# Mutations in a nanobody against a bacterial plasmid stabilization system protein

Target, a bacterial plasmid stabilization system protein: MVIYRTDDFLHDVEKLPTEAKRLLKKQEAIFIKSWLDPRLHVKKLKGFEGVYSIRITRRYRVLFYFRAKDAVFFAVGHRKEIYKRK

Starting nanobody, numbered sequentially along its chain: QVQLVESGGGLVQAGGSLRLSCAASGRNFRFMLMGWFRQAPGKEREFVAAILVPDGSTYYADSVKGRFTISRDNAKNTVYLQMNSLKPEDTAVYYCAASNSVVYPRLTPSTVNYWGQGTQVTVSS

This is the structural model for those sequences.
């Protein structure tokens, strides 16, 4: 499995705290081996078909979807902001 | 609920240009497949262009490739259709459309969850 990272995702990564960036790399390594690994805490985003989240830290999440057999990471940020409905 | 509001339609001479805008009110613009359909009198609504907002991928009907450009402004929750080299055959009501699904990145009338009210584009010869 290959992780494709959008430009918006890369921009989001630049804003992360240093420790969150390090933990992101660890979670990406787990994801490549098995995206359903319990350590990722995968959740399906309610109200949208095909959008998922994984946990990076207590506070930070990655949003992704699948294109063919590959994953597309398109956002990362604080859980209170990344799901913004307001 | 997502509401879509089109603007930018009007009357233009053949060879001219127009820019349509579709502002999405509500939430979750960043999770949508958005685009444009058009309907000429007596014809079925046909696909024009789409953008997968999460990654910016774009898709066009063959009849508009090279003339029309779809784009997004995430800060304004807005999708644009730049229409250049307009022809009388482009005359139609243009509808903004949105889908909540990224699993099937094809925008069809059956996959559209939200429609705009439509904006008239008239291209005179």

All structures and binding effects described here were computed, not measured.

## L52I

The mutation L52I, in CDR2, was predicted to be harmless but no help. The nanobody's Leu52 had rested against target Tyr65. Isoleucine offered similar hydrophobic bulk, but the mutant could not be placed reliably on the target, so it was uncertain whether the contact survived. The starting design remained the parent.

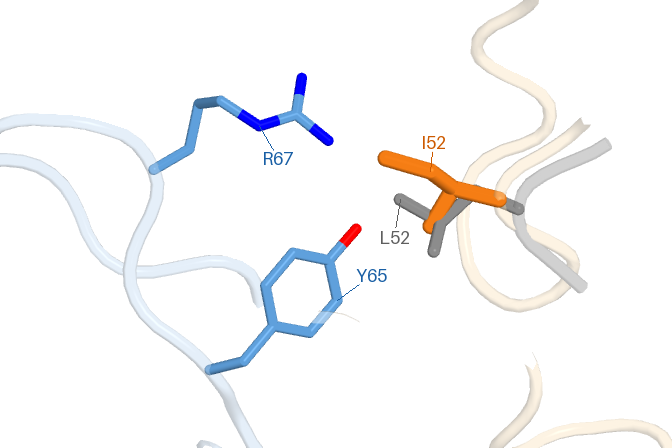
L52I beside target Tyr65 and Arg67, with the old side chain in gray, the new one in orange and target residues in blue. Here and below, any dashes link polar atoms that lie close in one sampled model; only those that persist from model to model count as bonds in the text.

## N100R and V102D

With N100R and V102D in CDR3, the modelled interface deteriorated. The parent's Asn100 and Val102 both made backbone-to-backbone hydrogen bonds with target Glu49, the former also lying against target Phe48 and the latter against Gly50 and Tyr65. The mutant had no dependable pose and was dropped. A carboxylate near Glu49 may have been repelled, although the arginine could also have been responsible.

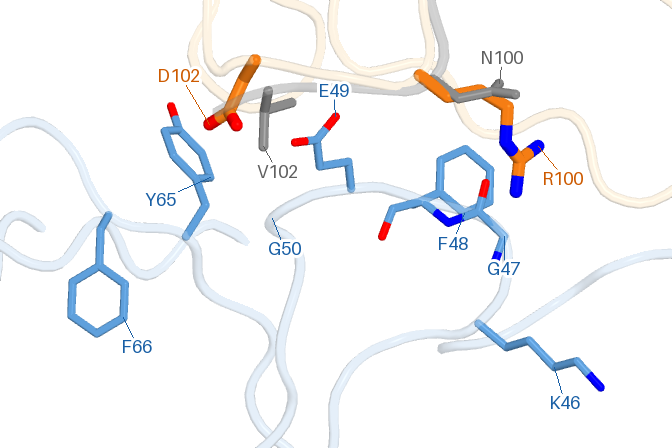
N100R and V102D laid onto the parent's pose, near target Phe48, Glu49, Gly50 and Tyr65.

## R27A and P54I

Combining R27A in CDR1 with P54I in CDR2 improved the modelled interface greatly, and this mutant became the parent. Arg27 had only grazed target Lys84 and Arg85, and Ala27 made no lasting contact. Ile54 lay against target Tyr65 and Phe74, as the proline had, perhaps fitting their rings better.

Elsewhere, the nanobody's Arg30 gave up a salt bridge with target Asp8, hydrogen-bonded to the backbone of target Ile82 and Arg85, and settled against Arg85. Nanobody Asn74 lost its hydrogen bond to Asp8, and nanobody Val103 its contact with target Gly50. Neither mutation was tried alone, so the gain belonged to the pair.

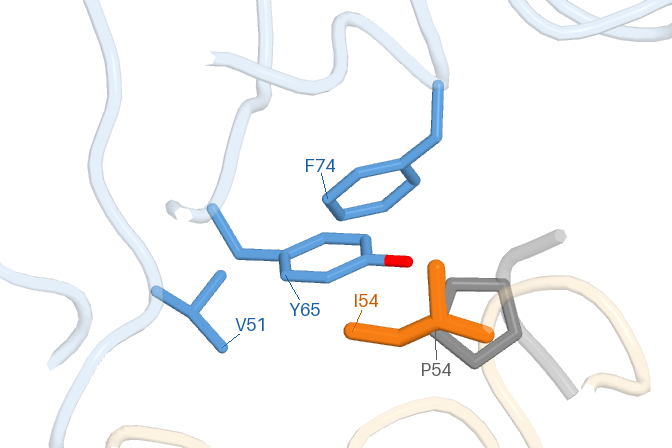
P54I with target Val51, Tyr65 and Phe74.

## F31Q

F31Q, in CDR1, was expected to hurt severely and was not kept. The parent's Phe31 sat in a hydrophobic cluster formed by target Leu45, Phe48, Leu63 and Phe74. With glutamine, no convincing binding geometry emerged. A polar amide was probably a poor substitute for the ring, since it would give up water without finding hydrogen-bond partners among these side chains.

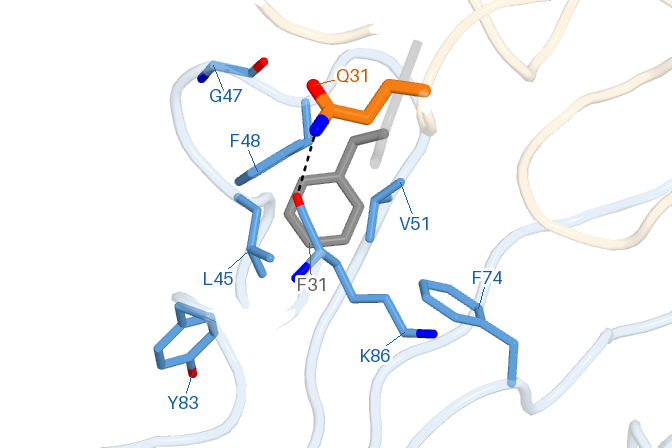
F31Q among target Leu45, Phe48, Val51 and Phe74.

## N28I

The CDR1 mutation N28I left the modelled interface about as good as before, and the parent was retained. Asparagine and isoleucine both leaned on target Phe48. This contact apparently accepted either a polar or a nonpolar side chain of moderate size.

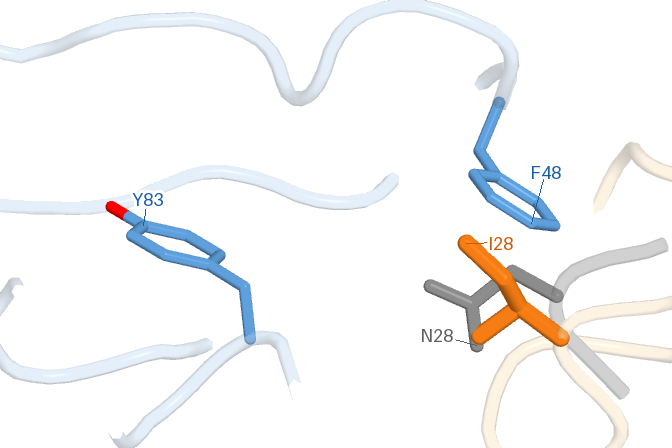
N28I next to target Phe48 and Tyr83.

## R30L and I54F

Together, R30L in CDR1 and I54F in CDR2 were predicted to be very harmful. The mutant's position on the target was unresolved, and it was discarded. Leucine could not reproduce the hydrogen bonds from the Arg30 side chain to the backbone of target Ile82 and Arg85. Phenylalanine may also have been too bulky where Ile54 met target Tyr65 and Phe74, but the two effects could not be separated.

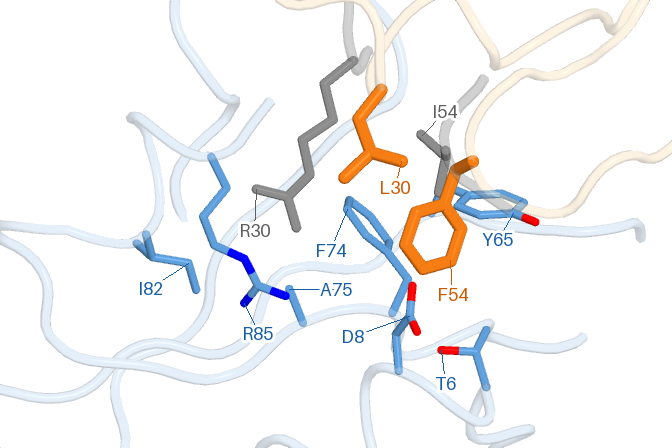
R30L and I54F with target Tyr65, Phe74, Ile82 and Arg85.

## D55F and S101N

With D55F in CDR2 and S101N in CDR3, the modelled interface deteriorated sharply, so the parent stayed. Its Asp55 formed a salt bridge with target Arg67 and both touched and hydrogen-bonded to target Tyr65, while its Ser101 lay against target Glu49. No reliable pose was found for the mutant. Losing the carboxylate's polar bonds was a plausible cause, though S101N may have contributed.

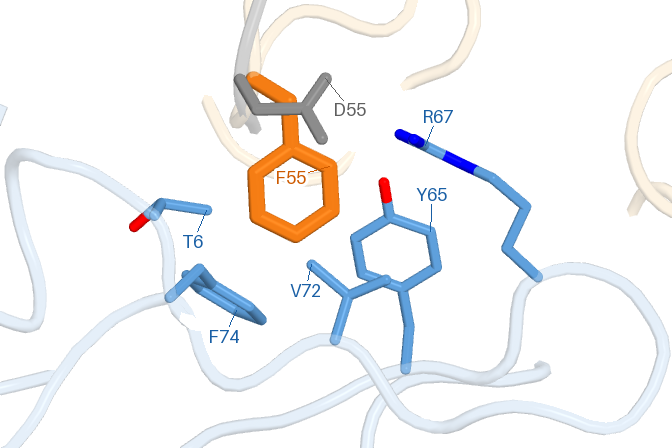
D55F superimposed on the parent's pose, near target Thr6, Tyr65 and Arg67.

## D55E and S101D

At the same positions, D55E and S101D were expected to hurt badly and were not carried forward. The parent's contacts with target Tyr65, Arg67 and Glu49 could not be traced in the poorly defined mutant complex. Glu55 kept the charge, but its extra methylene may have misaligned the carboxylate. Alternatively, Asp101 may have been repelled by target Glu49.

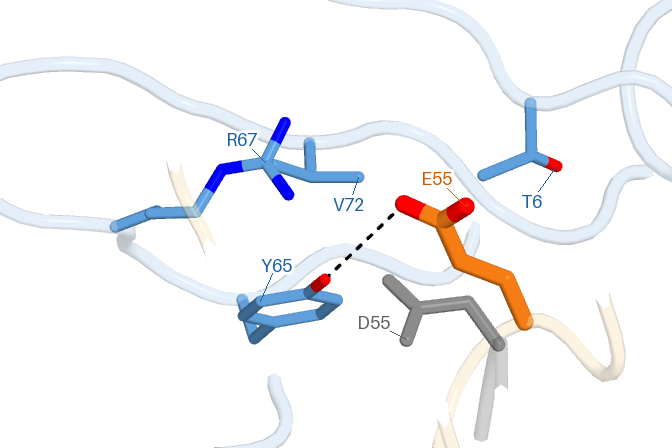
D55E alongside target Thr6, Tyr65, Arg67 and Val72.

## L52I and Y104E

Pairing L52I in CDR2 with Y104E in CDR3 was predicted to be helpful, and the mutant became the parent. Ile52 preserved the leucine's contact with target Tyr65. Whereas Tyr104 had no stable partner, Glu104 hydrogen-bonded to the backbone of target Ala68. Nanobody Asn28 also gained a hydrogen bond to the backbone of target Tyr83. Because L52I alone had been neutral in the starting design, the benefit probably came from Y104E or from the combination.

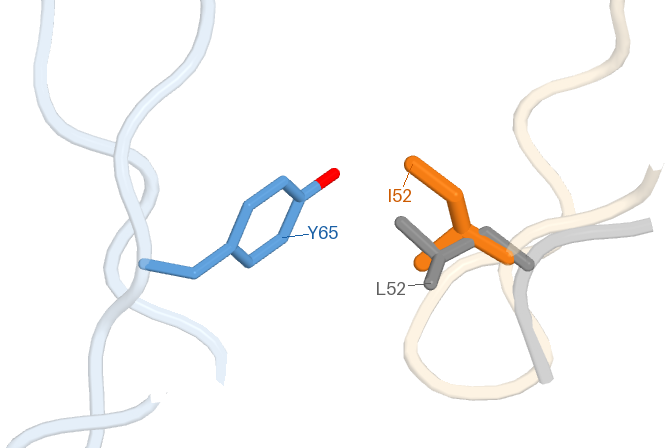
L52I beside target Tyr65.

## S101R and R106Y

The CDR3 mutations S101R and R106Y were expected neither to help nor to hurt, and were not adopted. Arg101 replaced the serine's hydrogen bond to target Glu49 with a salt bridge. Arg106 had hydrogen-bonded to the backbone of target Phe66, but Tyr106 merely brushed that strand. Nanobody Val102 exchanged target Gly50 for Val51, and nanobody Asn28 lost its bond to target Tyr83. Gains and losses may have cancelled.

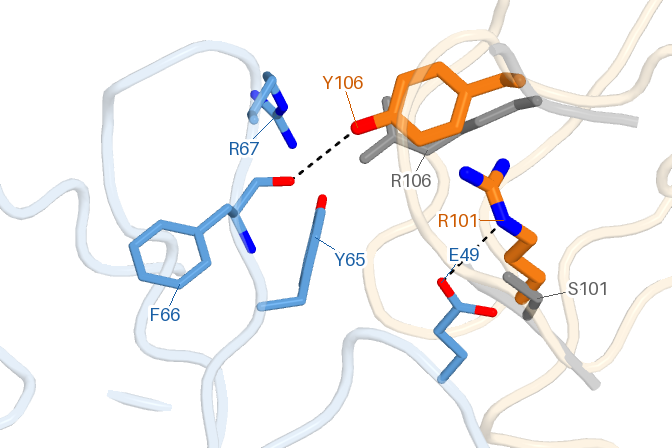
S101R and R106Y with target Glu49, Tyr65, Phe66 and Arg67.

## N100G and E104I

With N100G and E104I in CDR3, the modelled interface deteriorated greatly. The mutant lacked a well-defined pose and was set aside. Glycine may have loosened the segment where Asn100 touched target Phe48 and paired with the backbone of target Glu49. Isoleucine, in turn, could not make the Glu104 side chain's hydrogen bond to target Ala68. Either could have mattered.

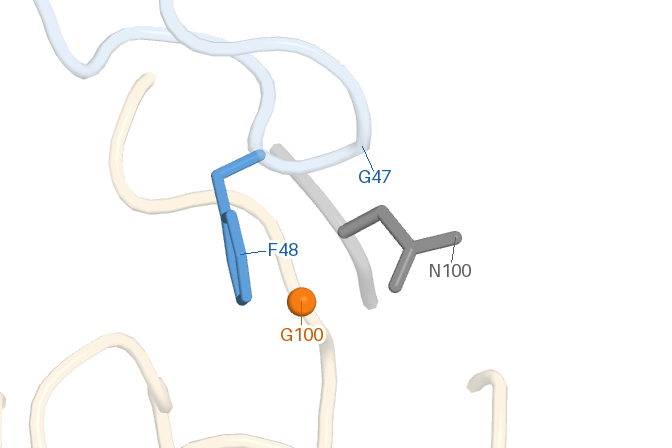
N100G near target Gly47 and Phe48.

## I54T

I54T, in CDR2, was predicted to be harmful and was not kept. Thr54 still touched target Tyr65 and Phe74, and added a hydrogen bond to Tyr65. The pose shifted, however: nanobody Met32 came against target Val51, Tyr65 and Phe74, while nanobody Asn28 lost hold of target Phe48 and Tyr83. This aromatic surface seemed to prefer isoleucine's larger, nonpolar side chain to an extra hydrogen bond.

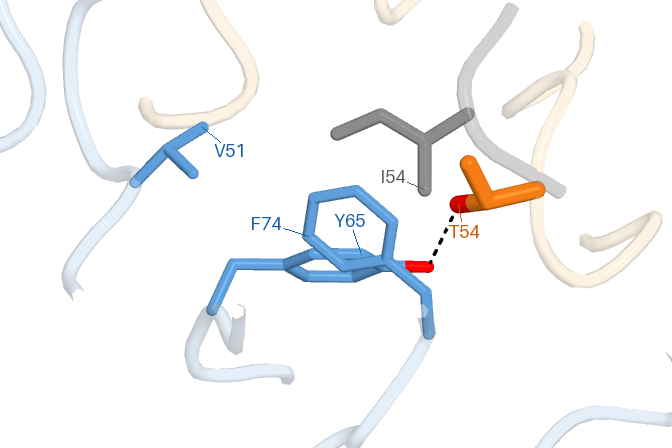
I54T with target Val51, Tyr65 and Phe74.

## I52V and I54V

The CDR2 mutations I52V and I54V were expected to hurt greatly, and the parent stood. Val52 still met target Tyr65, and Val54 still met target Tyr65 and Phe74, so the contacts did not explain the result. Each side chain was one carbon smaller, which may have loosened the fit against the same partners.

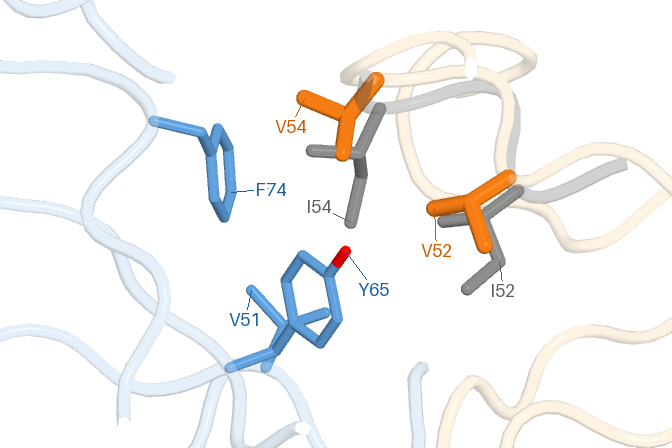
I52V and I54V near target Val51, Tyr65 and Phe74.

## R30Q and S101T

R30Q in CDR1, combined with S101T in CDR3, was predicted to be very harmful, and neither mutation was kept. The parent's Arg30 hydrogen-bonded to the backbone of target Ile82 and Arg85 and lay along target Arg85 and Lys86, despite the like charge. Its Ser101 touched and hydrogen-bonded to target Glu49. The mutant could not be positioned with any certainty. Glutamine, shorter and with fewer hydrogen-bond donors, may have failed to span both backbone groups, although the added methyl of Thr101 could also have disturbed CDR3.

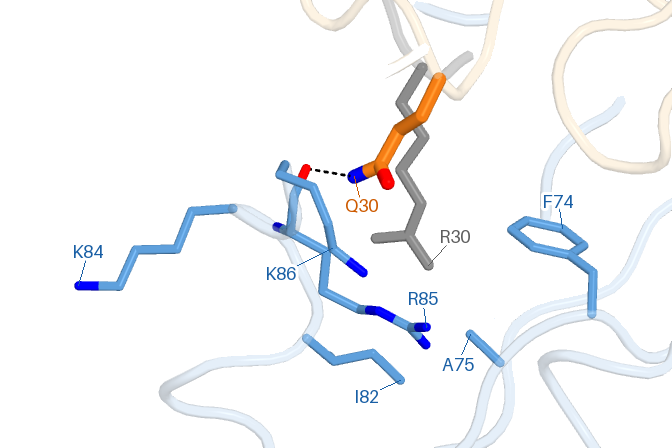
R30Q near target Ile82, Lys84, Arg85 and Lys86.

## S57P

With S57P in CDR2, the modelled interface improved, and this mutant became the parent. Ser57 had hydrogen-bonded to target Arg67, whereas Pro57 rested against it, and nanobody Asp55 gained a contact with target Thr6. By restricting the backbone, proline may have steadied the loop carrying Asp55 enough to outweigh the lost hydrogen bond.

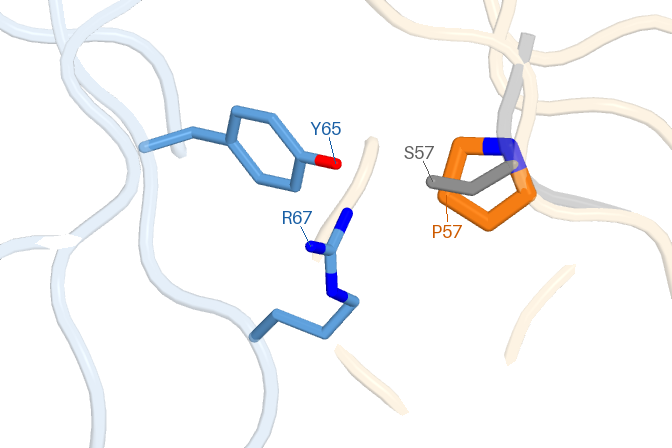
S57P beside target Tyr65 and Arg67.

## F31H

The CDR1 mutation F31H was expected to hurt severely, so the parent was retained. His31 still touched target Phe48 and Phe74 but, unlike phenylalanine, did not reach target Leu45 or Leu63. The neighbouring nanobody residue, Arg30, also lost its hydrogen bonds to the backbone of target Ile82 and Arg85. Taken with F31Q, this suggested that the cluster needed a large hydrophobic side chain, and that a smaller, more polar ring was not enough.

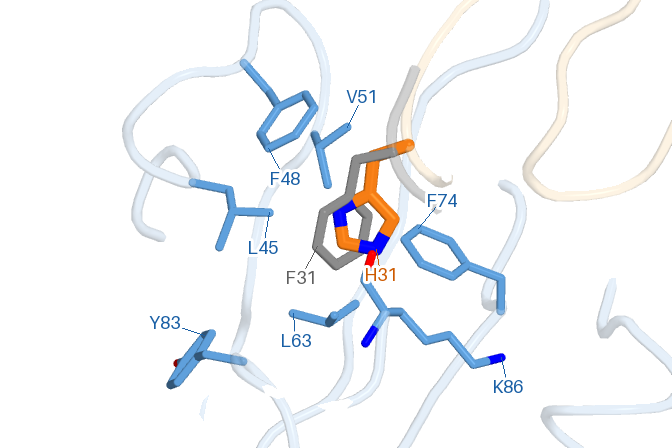
F31H among target Leu45, Phe48, Leu63 and Phe74.

## I52S and V102H

When I52S in CDR2 was joined by V102H in CDR3, the modelled interface deteriorated greatly. The mutant had no trustworthy pose and was dropped. In the parent, Ile52 and Val102 both leaned on target Tyr65, and Val102 also met target Gly50 and paired with the backbone of target Glu49. Serine may have left Tyr65 partly uncovered, and histidine may have crowded the backbone pairing, but their separate shares were unknown.

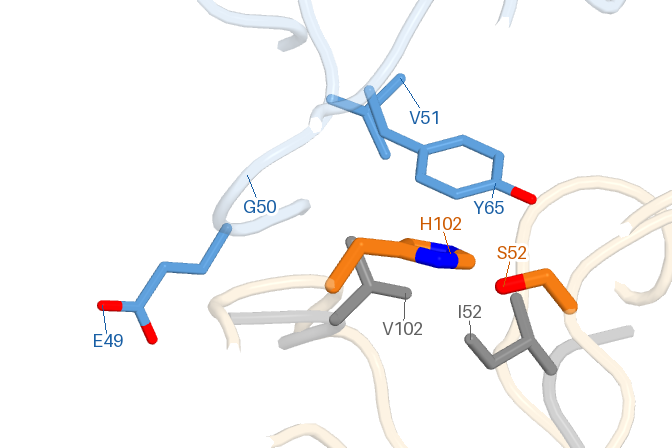
I52S and V102H with target Glu49, Gly50, Val51 and Tyr65.

## S101I and V103H

S101I and V103H, both in CDR3, were predicted to be harmful and were not carried forward. Ile101 lay against target Glu49, as the serine had. His103 kept the valine's contact with Glu49, hydrogen-bonded to its backbone and also touched target Gly50, while nanobody Val102 gained a contact with target Val51. These additions did not explain the decline. Possibly the bulkier side chains screened the Glu49 carboxylate from water.

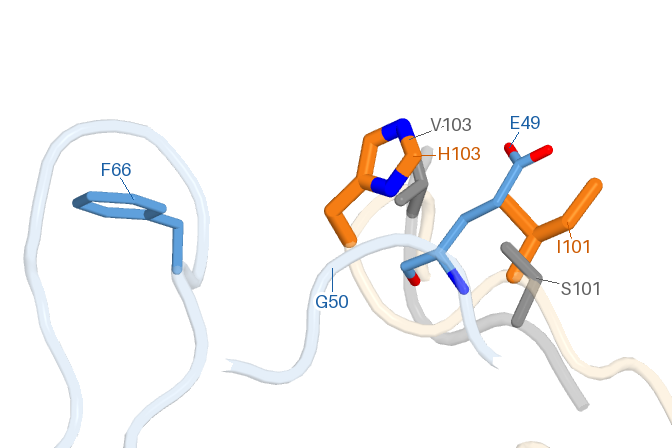
S101I and V103H near target Glu49, Gly50 and Phe66.

## N100I

N100I, in CDR3, was predicted to be harmless but brought no clear benefit, and the parent stayed. Like the asparagine, Ile100 rested on target Phe48 and paired with the backbone of target Glu49. Nanobody Phe31 gained a contact with target Val51, and nanobody Met32 one with target Phe48. Since the hydrogen bond at position 100 came from the main chain, the side-chain amide was apparently dispensable.

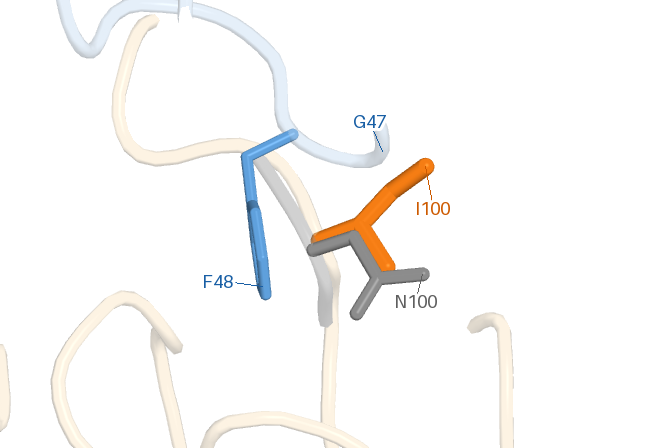
N100I next to target Gly47 and Phe48.

## The resulting design: R27A, L52I, P54I, S57P and Y104E

The best design overall was the parent established by S57P, which also carried R27A, L52I, P54I and Y104E. Its modelled interface was well defined and far better than that of the starting nanobody.

Final nanobody: QVQLVESGGGLVQAGGSLRLSCAASGANFRFMLMGWFRQAPGKEREFVAAIIVIDGPTYYADSVKGRFTISRDNAKNTVYLQMNSLKPEDTAVYYCAASNSVVEPRLTPSTVNYWGQGTQVTVSS

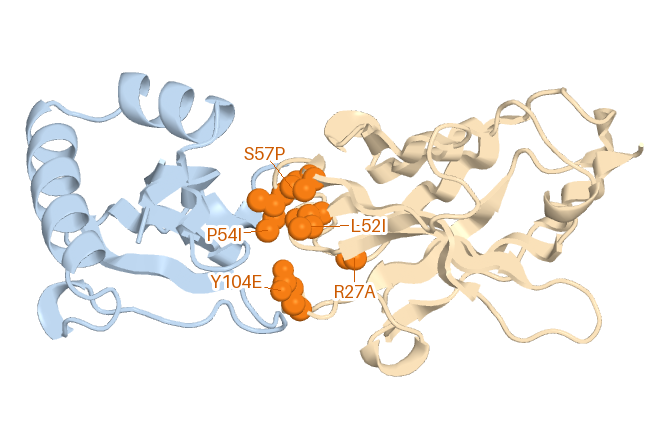
The whole final complex, with the target in pale blue, the nanobody in pale orange and the side chains that differ from the start as orange spheres.

## What this target wants from a binder

The predictions favored hydrophobic side chains of the right size on the target's aromatic surface. Phenylalanine at nanobody position 31 filled the cluster of target Leu45, Phe48, Leu63 and Phe74. Isoleucine at 54 covered target Tyr65 and Phe74, supported on Tyr65 by isoleucine or leucine at 52 and valine at 102.

Around this core, the favored designs kept arginine at 30 for the backbone of target Ile82 and Arg85, and aspartate at 55 for target Tyr65 and Arg67, although both were only ever replaced in double mutants. Proline at 57 was preferred to serine beside Arg67. In CDR3, positions 100 and 102 paired with target Glu49 through the main chain. Glutamate at 104 accompanied a gain, but its bond to target Ala68 was not among the final design's steady contacts. Positions 28 and 100 accepted either asparagine or isoleucine against target Phe48.

The predictions argued most directly against polar replacements in the core: glutamine or histidine at 31, and threonine at 54. They also disfavored shortening both 52 and 54 to valine and, less certainly because the mutations came in pairs, glycine at 100 or aspartate at 101 or 102 beside target Glu49. A new hydrogen bond or salt bridge did not by itself ensure a better modelled interface.